# Design review: a minibinder for an NtrC family response regulator

The target comes from a DNA-binding response regulator of the NtrC family and may represent a single domain. The site spans a partly hydrophobic helix face and neighbouring loops that offer charged side chains and exposed backbone.

Target sequence: MELMRLVIVEDDVAIRNLLADVLKQKGGTIVGTANNLLDGMALVKETPCDCAVVDIDLAGDQALPLIELLEELSIPFVPITGLTLANIDSPRIRAMPLLIKPFDSHDLLDAIARACQMPPNAASS

The starting design is a helical minibinder of 93 residues: DEEDETRRSLLKLILKLFEVDDEEIVEEAFSELFRAILKNPEVAKEVLDAYKEKFGKDPREELYKKYKDSKMGRKFLQLFNLALDKYGDKDEQ

Predicted structure:
């Protein structure tokens, strides 16, 4: 995870800060954080990063527009959620390799490694 | 001493979370437990380990079983996992 530039989009301040702290301890660099959908979209457009950790439920808005933007920009990402699968409206998001809260740091690091090892273009050709 | 009072307080909060179902009391107890973990993480780890040794049950697993099905519970379980990982990974360095 060393030298990896990470973005975090998460609306809960305590979870967002702890995510940042854990990822920094594991060698990542947090280049930006956002607490809502619109700020998250602006952040990923303006800030070069290697991977994004994105909560799909941002203050009641599901983050499909942010996910679509990350895919458009070819930025690897890890979708995380506190929702159950039944409460996720988008079948596309429901089919993703979601990290469902509560997860631990090993789960998070594994998900980041998988996202960064599978370039977005390989799935869509 | 101060560490002994902290150990007793942490244990009481954990036991309270197993016994109480009132949502407002549960939320307060989780908030107190979370703050205690951040303030005294090594002592918190000791209490969790001692509980597991004495009772044969991992308190993190028991809290997960009880609270995983509510949004409030999943939020606090997530906070506990990250807080303990932040302060408990010194052995990985």
């Amino acid at each position: 995870m060393e030298l990896m530039r990470l973005v975090i989009v998460e609306d809960d301040v305590a979870i967002r800060n702890l995510l940042a702290d854990v990822l920094k301890q594991k060698g990542g660099t947090i280049v930006g954080t956002a607490n809502n959908l619109l700020d998250g979209m602006a952040l990923v457009k303006e800030t070069p990063c290697d991977c994004a950790v994105v909560d799909i439920d941002l203050a009641g808005d599901q983050a499909l527009p942010l996910i679509e933007l990350l895919e458009e920009l070819s930025i690897p990402f890890v979708p995380i959620t506190g929702l159950t699968l039944a409460n996720i409206d988008s079948p596309r998001i429901r089919a993703m390799p979601l990290l469902i809260k509560p997860f631990d740091s090993h789960d998070l690091l594994d998900a980041i490694a998988r996202a960064c090892q599978m370039p977005p273009n390989a799935a869509s050709s | 001493d101060e560490e002994d009072e902290t150990r007793r307080s942490l244990l009481k909060l954990i036991l309270k979370l197993f016994e109480v179902d009132d949502e407002e009391i549960v939320e307060e107890a989780f908030s107190e437990l979370f703050r205690a973990i951040l303030k005294n993480p090594e002592v918190a780890k000791e209490v969790l380990d001692a509980y597991k040794e004495k009772f044969g049950k991992d308190p993190r697993e028991e809290l997960y079983k009880k609270y995983k099905d509510s949004k409030m519970g999943r939020k606090f379980l997530q906070l506990f996992n990250l807080a303990l990982d932040k302060y408990g990974d010194k052995d990985e360095q």

All structures and binding outcomes here are computed predictions, not laboratory measurements. Each step makes two substitutions in the working design, the best binder so far, and is judged against it.

## 1. L79→I and L82→D

In the binder's fifth helix, L79 rests against target A14 and I15, and L82 against target L18 and L19. The variant shows a large loss in predicted affinity and is dropped.

No reliable complex emerges. Placing aspartate against two leucines is a likely cost, though the isoleucine may contribute.

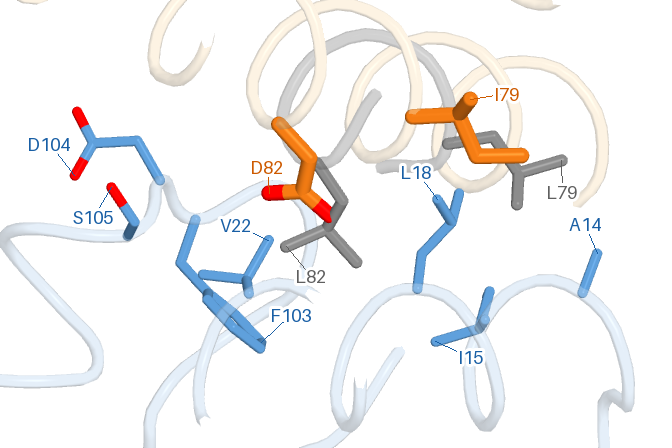
L79→I and L82→D near target A14, I15 and L18, with old side chains gray, new ones orange and target residues blue. The close-ups each come from a single predicted structure, whose polar contacts are dashed; the description keeps to bonds found in a majority of the models.

## 2. Q78→T and D89→N

Binder Q78 touches target I15 and K101 through F103, hydrogen bonding to the F103 backbone, while D89 forms a salt bridge with target K26. Predicted binding is stronger, and this becomes the working design.

T78 keeps the F103 contact, and N89 has no stable partner. Binder K71 gains a salt bridge to target D57, while R74 and K75 pack against target K101 and D12, respectively. The shorter threonine may let the helix settle differently.

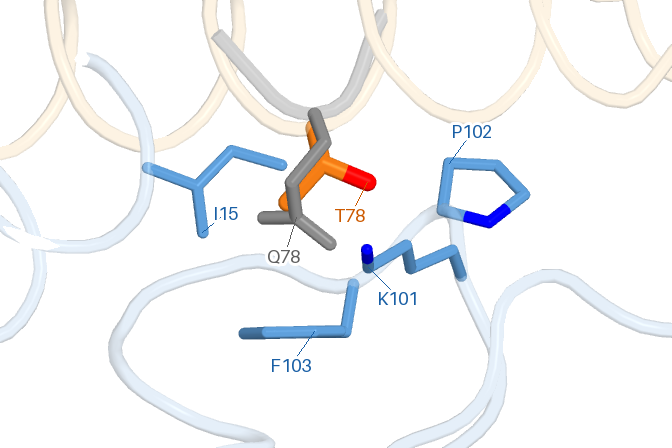
Q78→T beside target I15, K101, P102 and F103.

## 3. R74→G and L77→R

Binder R74 hydrogen bonds to the target's G82 backbone and lies against its K101 and P102; binder L77 also touches that proline. These substitutions sharply reduce predicted affinity and are discarded.

The binder cannot be placed confidently. Glycine removes a side chain and may loosen the helix, while arginine brings charge to a nonpolar contact.

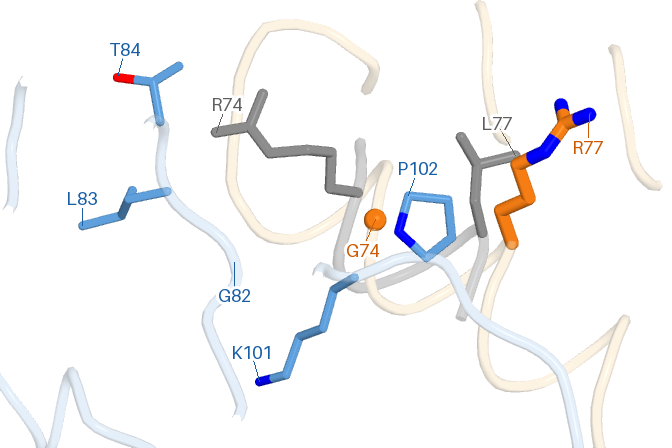
R74→G and L77→R near target G82, K101 and P102.

## 4. L13→K and I25→E

Binder L13 and I25, in the first and second helices, make no consistent target contact. The computed verdict is improved binding, and both substitutions carry forward.

Neither new residue engages the target, so contacts do not explain the gain.

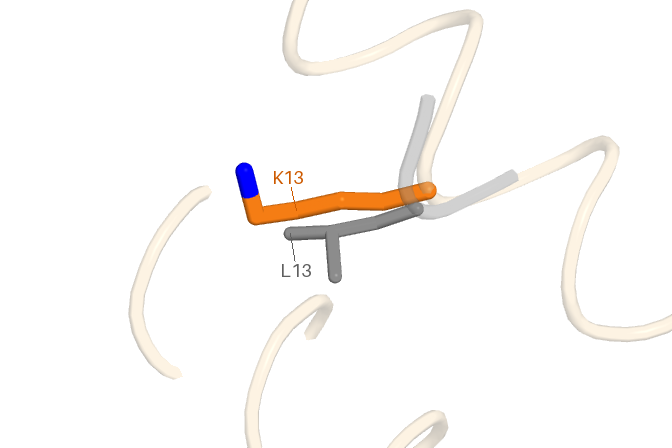
L13→K in the binder, with no target residue close enough to show.

## 5. F34→H and L38→A

In the binder's second helix, F34 meets target A14 and L18, while L38 has no regular partner. Predicted affinity is essentially unchanged, and the working design stands.

H34 hydrogen bonds to target D12, and A38 grazes target A14. The new polar contact may offset lost packing.

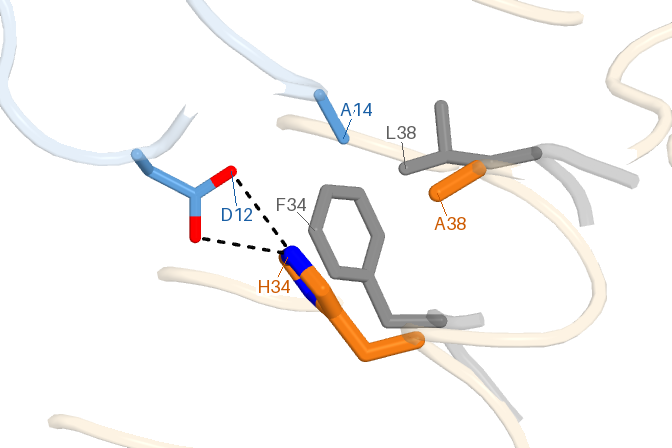
F34→H and L38→A beside target D12 and A14.

## 6. Y64→A and K71→H

Binder Y64, in the fourth helix, covers target P102; K71 pairs with target D57 and touches target G82. Modelled binding is much weaker, so neither substitution stays.

A64 loses the proline, and H71 retains only the glycine contact. Lost aromatic packing, the missing salt bridge or both could be responsible.

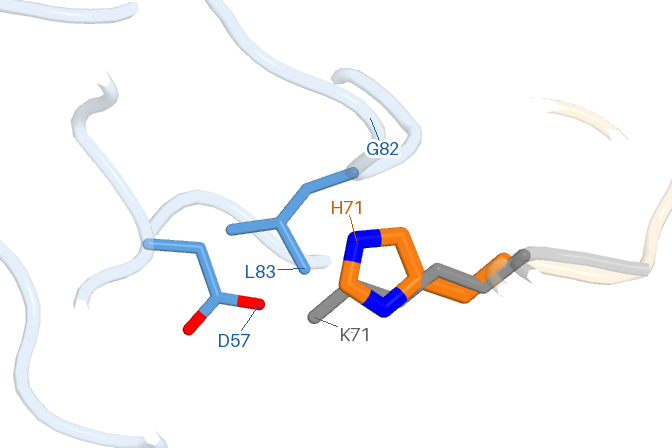
K71→H near target D57, G82 and L83.

## 7. K75→Y and L79→M

Binder K75 forms a salt bridge with target D12 and leans on target I15; L79 contacts target A14, I15 and L18. The pair greatly reduces predicted affinity and is set aside.

Y75 replaces the salt bridge with a hydrogen bond, and M79 loses target A14. A neutral hydroxyl may serve the aspartate less well than lysine does, although the two effects are not separated.

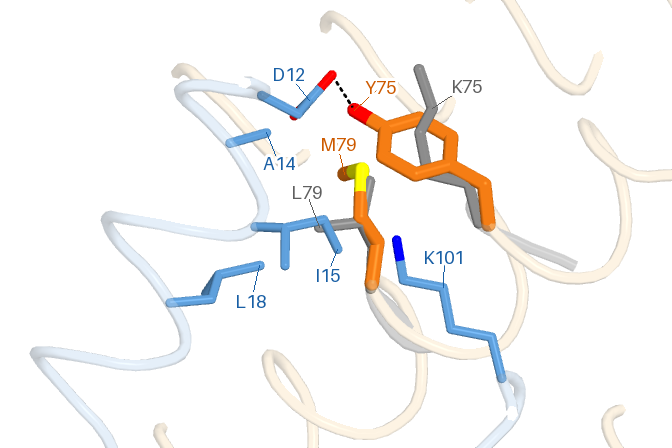
K75→Y and L79→M with target D12, A14, I15 and L18.

## 8. L79→V and L82→Y

Binder L79 sits on target A14, I15 and L18, and L82 lies between target L18 and F103 through S105. The predicted verdict is far poorer binding, leaving the working design in place.

The bound arrangement is uncertain. Tyrosine may be too bulky for the space leucine fills, and valine offers less reach.

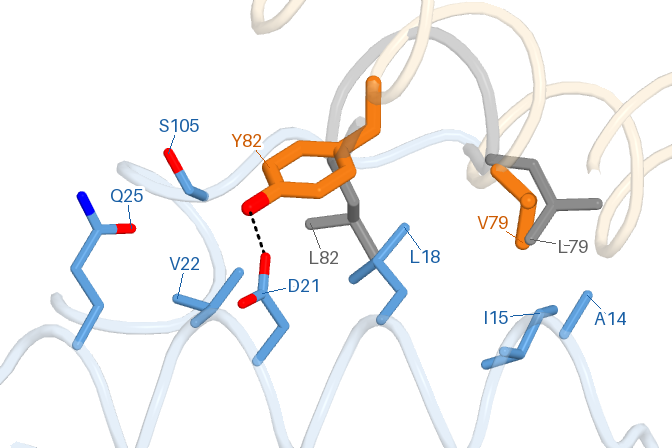
L79→V and L82→Y near target A14, I15, L18 and S105.

## 9. T78→I and K86→E

Binder T78 touches target I15 and F103, while K86 lies along target D21 and Q25. The variant suffers a large loss in computed affinity and is not kept.

There is no dependable pose to inspect. Repulsion between glutamate and target D21 is plausible, as is crowding by isoleucine.

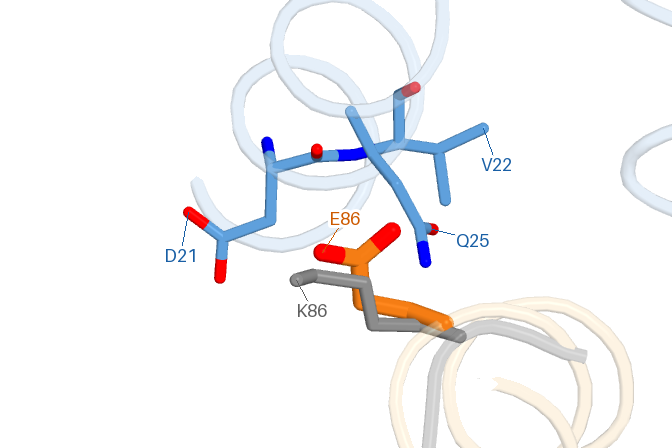
K86→E beside target D21, V22 and Q25.

## 10. L82→H and K86→E

Binder L82 spans target L18 and F103 through S105; one turn along, K86 meets target D21 and Q25. Expected binding strength falls far below that of the working design, which stays.

Again no convincing complex forms. Histidine adds polarity at a hydrophobic contact and glutamate would face an aspartate, so either could be harmful.

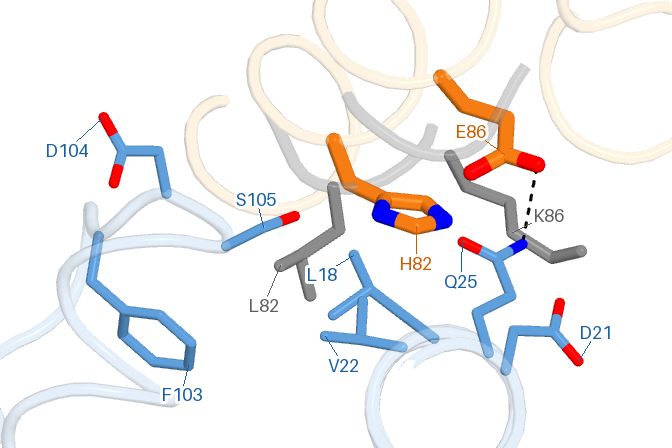
L82→H and K86→E near target L18, D21, Q25 and F103.

## 11. F34→V and L77→E

Binder F34 contacts target A14 and L18, and L77 rests on target P102. These substitutions cut predicted affinity steeply and are dropped.

The binder's placement is unresolved. Since F34→H is tolerated in step 5, suspicion falls more on the charge introduced beside the proline, though valine is not cleared.

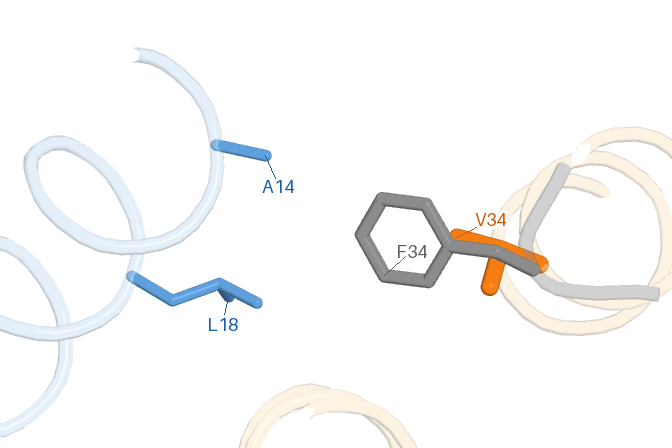
F34→V beside target A14 and L18.

## 12. N81→S and Y87→F

Binder N81 touches target F103 and D104 and hydrogen bonds to the F103 backbone; Y87 hydrogen bonds to target D21. The modelled verdict is much weaker binding, and neither substitution is retained.

Both hydrogen bonds disappear, with S81 touching only target D104. Serine is probably too short, and phenylalanine lacks the hydroxyl. A new salt bridge from binder K86 to target D21 apparently cannot compensate.

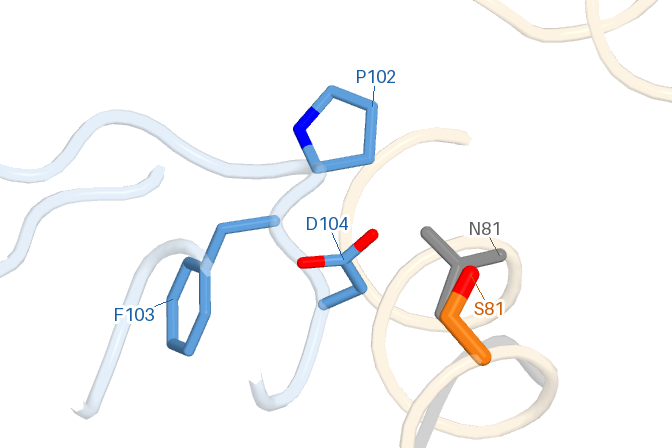
N81→S near target P102, F103 and D104.

## 13. K71→N and R74→F

Binder K71 pairs with target D57, while R74 hydrogen bonds to the backbone of target G82 and K101. The variant shows a large predicted loss in affinity and is discarded.

No trustworthy pose results. Removing two positive side chains probably costs their polar links to the target's loops.

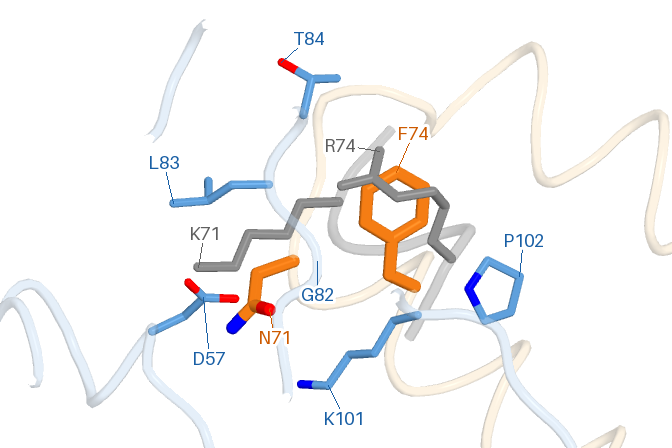
K71→N and R74→F with target D57, G82, K101 and P102.

## 14. F34→L and L79→V

Binder F34 and L79 both touch target A14 and L18, with L79 also reaching target I15. Predicted binding is about level with the working design, which is retained.

V79 keeps all three partners. L34 loses contact, but binder L38 now meets target V13 and A14, perhaps compensating. Tolerance of valine here points toward L82→Y as the main problem in step 8.

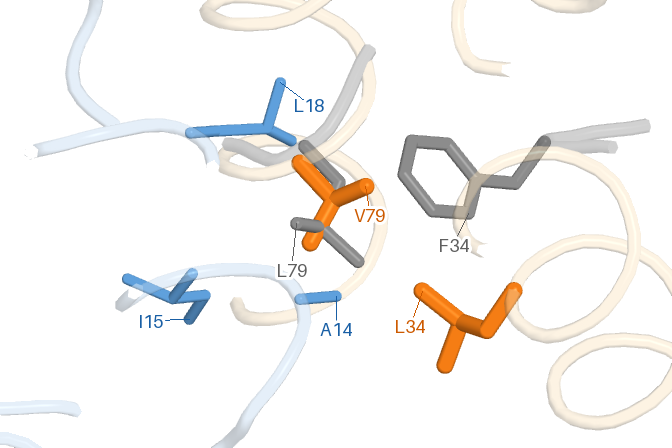
F34→L and L79→V beside target A14, I15 and L18.

## 15. F34→I and K71→L

Binder F34 lies against target A14 and L18, and K71 engages target D57 and G82. The substitutions greatly lower computed affinity and are not adopted.

I34 has no lasting target contact, and L71 touches the glycine but cannot form the salt bridge. Given step 14, the lost charge seems the likelier cause, though isoleucine's branching may also matter.

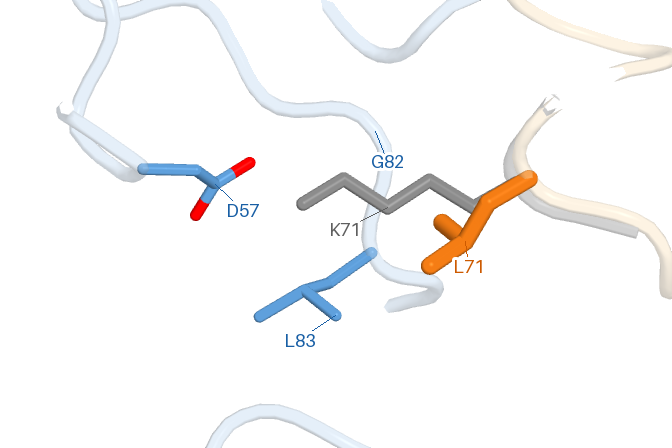
K71→L near target D57, G82 and L83.

## 16. K71→L and A83→E

Binder K71 bridges to target D57, and A83 touches target L18. The predicted verdict is weaker binding, so the working design stands.

E83 keeps its contact, while L71 again lacks the salt bridge. Every variant replacing K71 fares worse, suggesting that this charge pair matters, although each carries a second substitution.

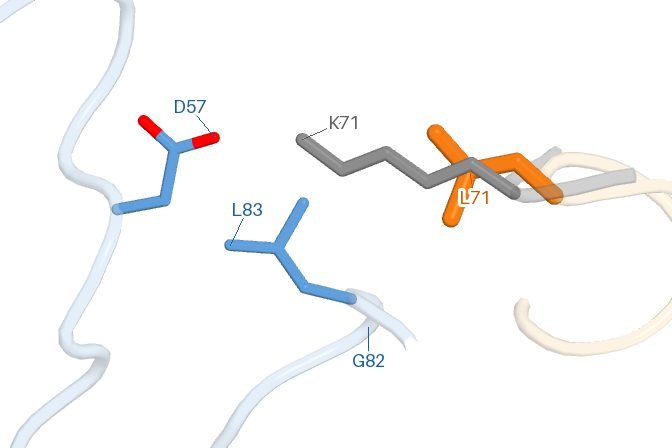
K71→L with target D57, G82 and L83.

## 17. L38→A and Y67→H

Neither binder L38 nor the loop residue Y67 contacts the target consistently. The variant gains predicted affinity, and both substitutions are kept.

A38 just brushes target A14, and H67 has no stable partner. Binder F34 leaves target L18 for target D12 and I15, possibly using room freed by alanine. Because step 5 includes L38→A without a gain, neither substitution can take sole credit.

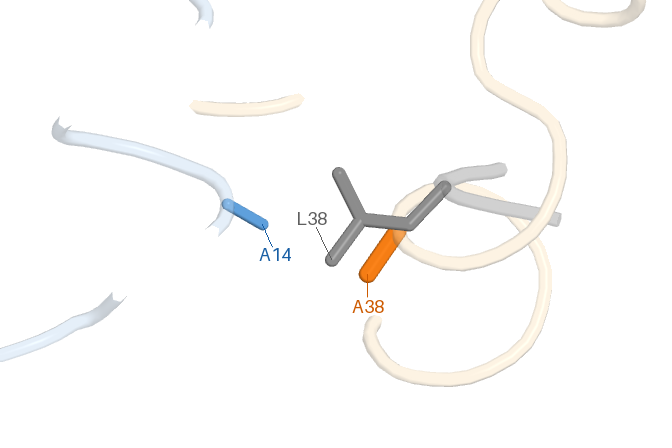
L38→A beside target A14.

## The final design and what the target favors

The best design comes from step 17 and carries L13→K, I25→E, L38→A, Y67→H, Q78→T and D89→N. It is predicted to bind far better than the start, with a confidently modelled interface.

Final sequence: DEEDETRRSLLKKILKLFEVDDEEEVEEAFSELFRAIAKNPEVAKEVLDAYKEKFGKDPREELYKKHKDSKMGRKFLTLFNLALDKYGNKDEQ

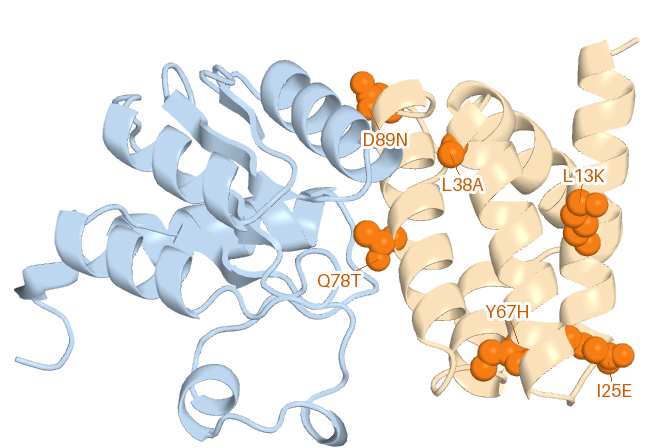
The final complex, with the target pale blue, the binder pale orange and side chains that differ from the start as orange spheres.

The predictions favor an interface carried by the binder's fifth helix. At one end, they prefer long, positive side chains: K71 for target D57, K75 for target D12, and R74 for the target's G82 backbone. In the middle, they favor aliphatic residues against target A14, I15, L18 and L19, with leucine at binder position 82 and leucine or valine at 79. Binder Y64 and L77 cover target P102, and a compact T78 sits against target F103. Further along, binder N81 and D85 hydrogen bond to the target's F103 backbone and S105, respectively, while binder K86 pairs with target D21.

Binder position 34 appears more forgiving, accepting histidine or leucine in the pairs tried, although variants with valine or isoleucine there fare poorly. Since all substitutions come in pairs, individual preferences remain inferences. On that basis, the predictions argue against removing the binder's positive charges at 71, 74 and 75, charging 77, placing polar or bulky residues at 82, making 86 acidic, or giving up the hydrogen bonds at 81 and 87 together.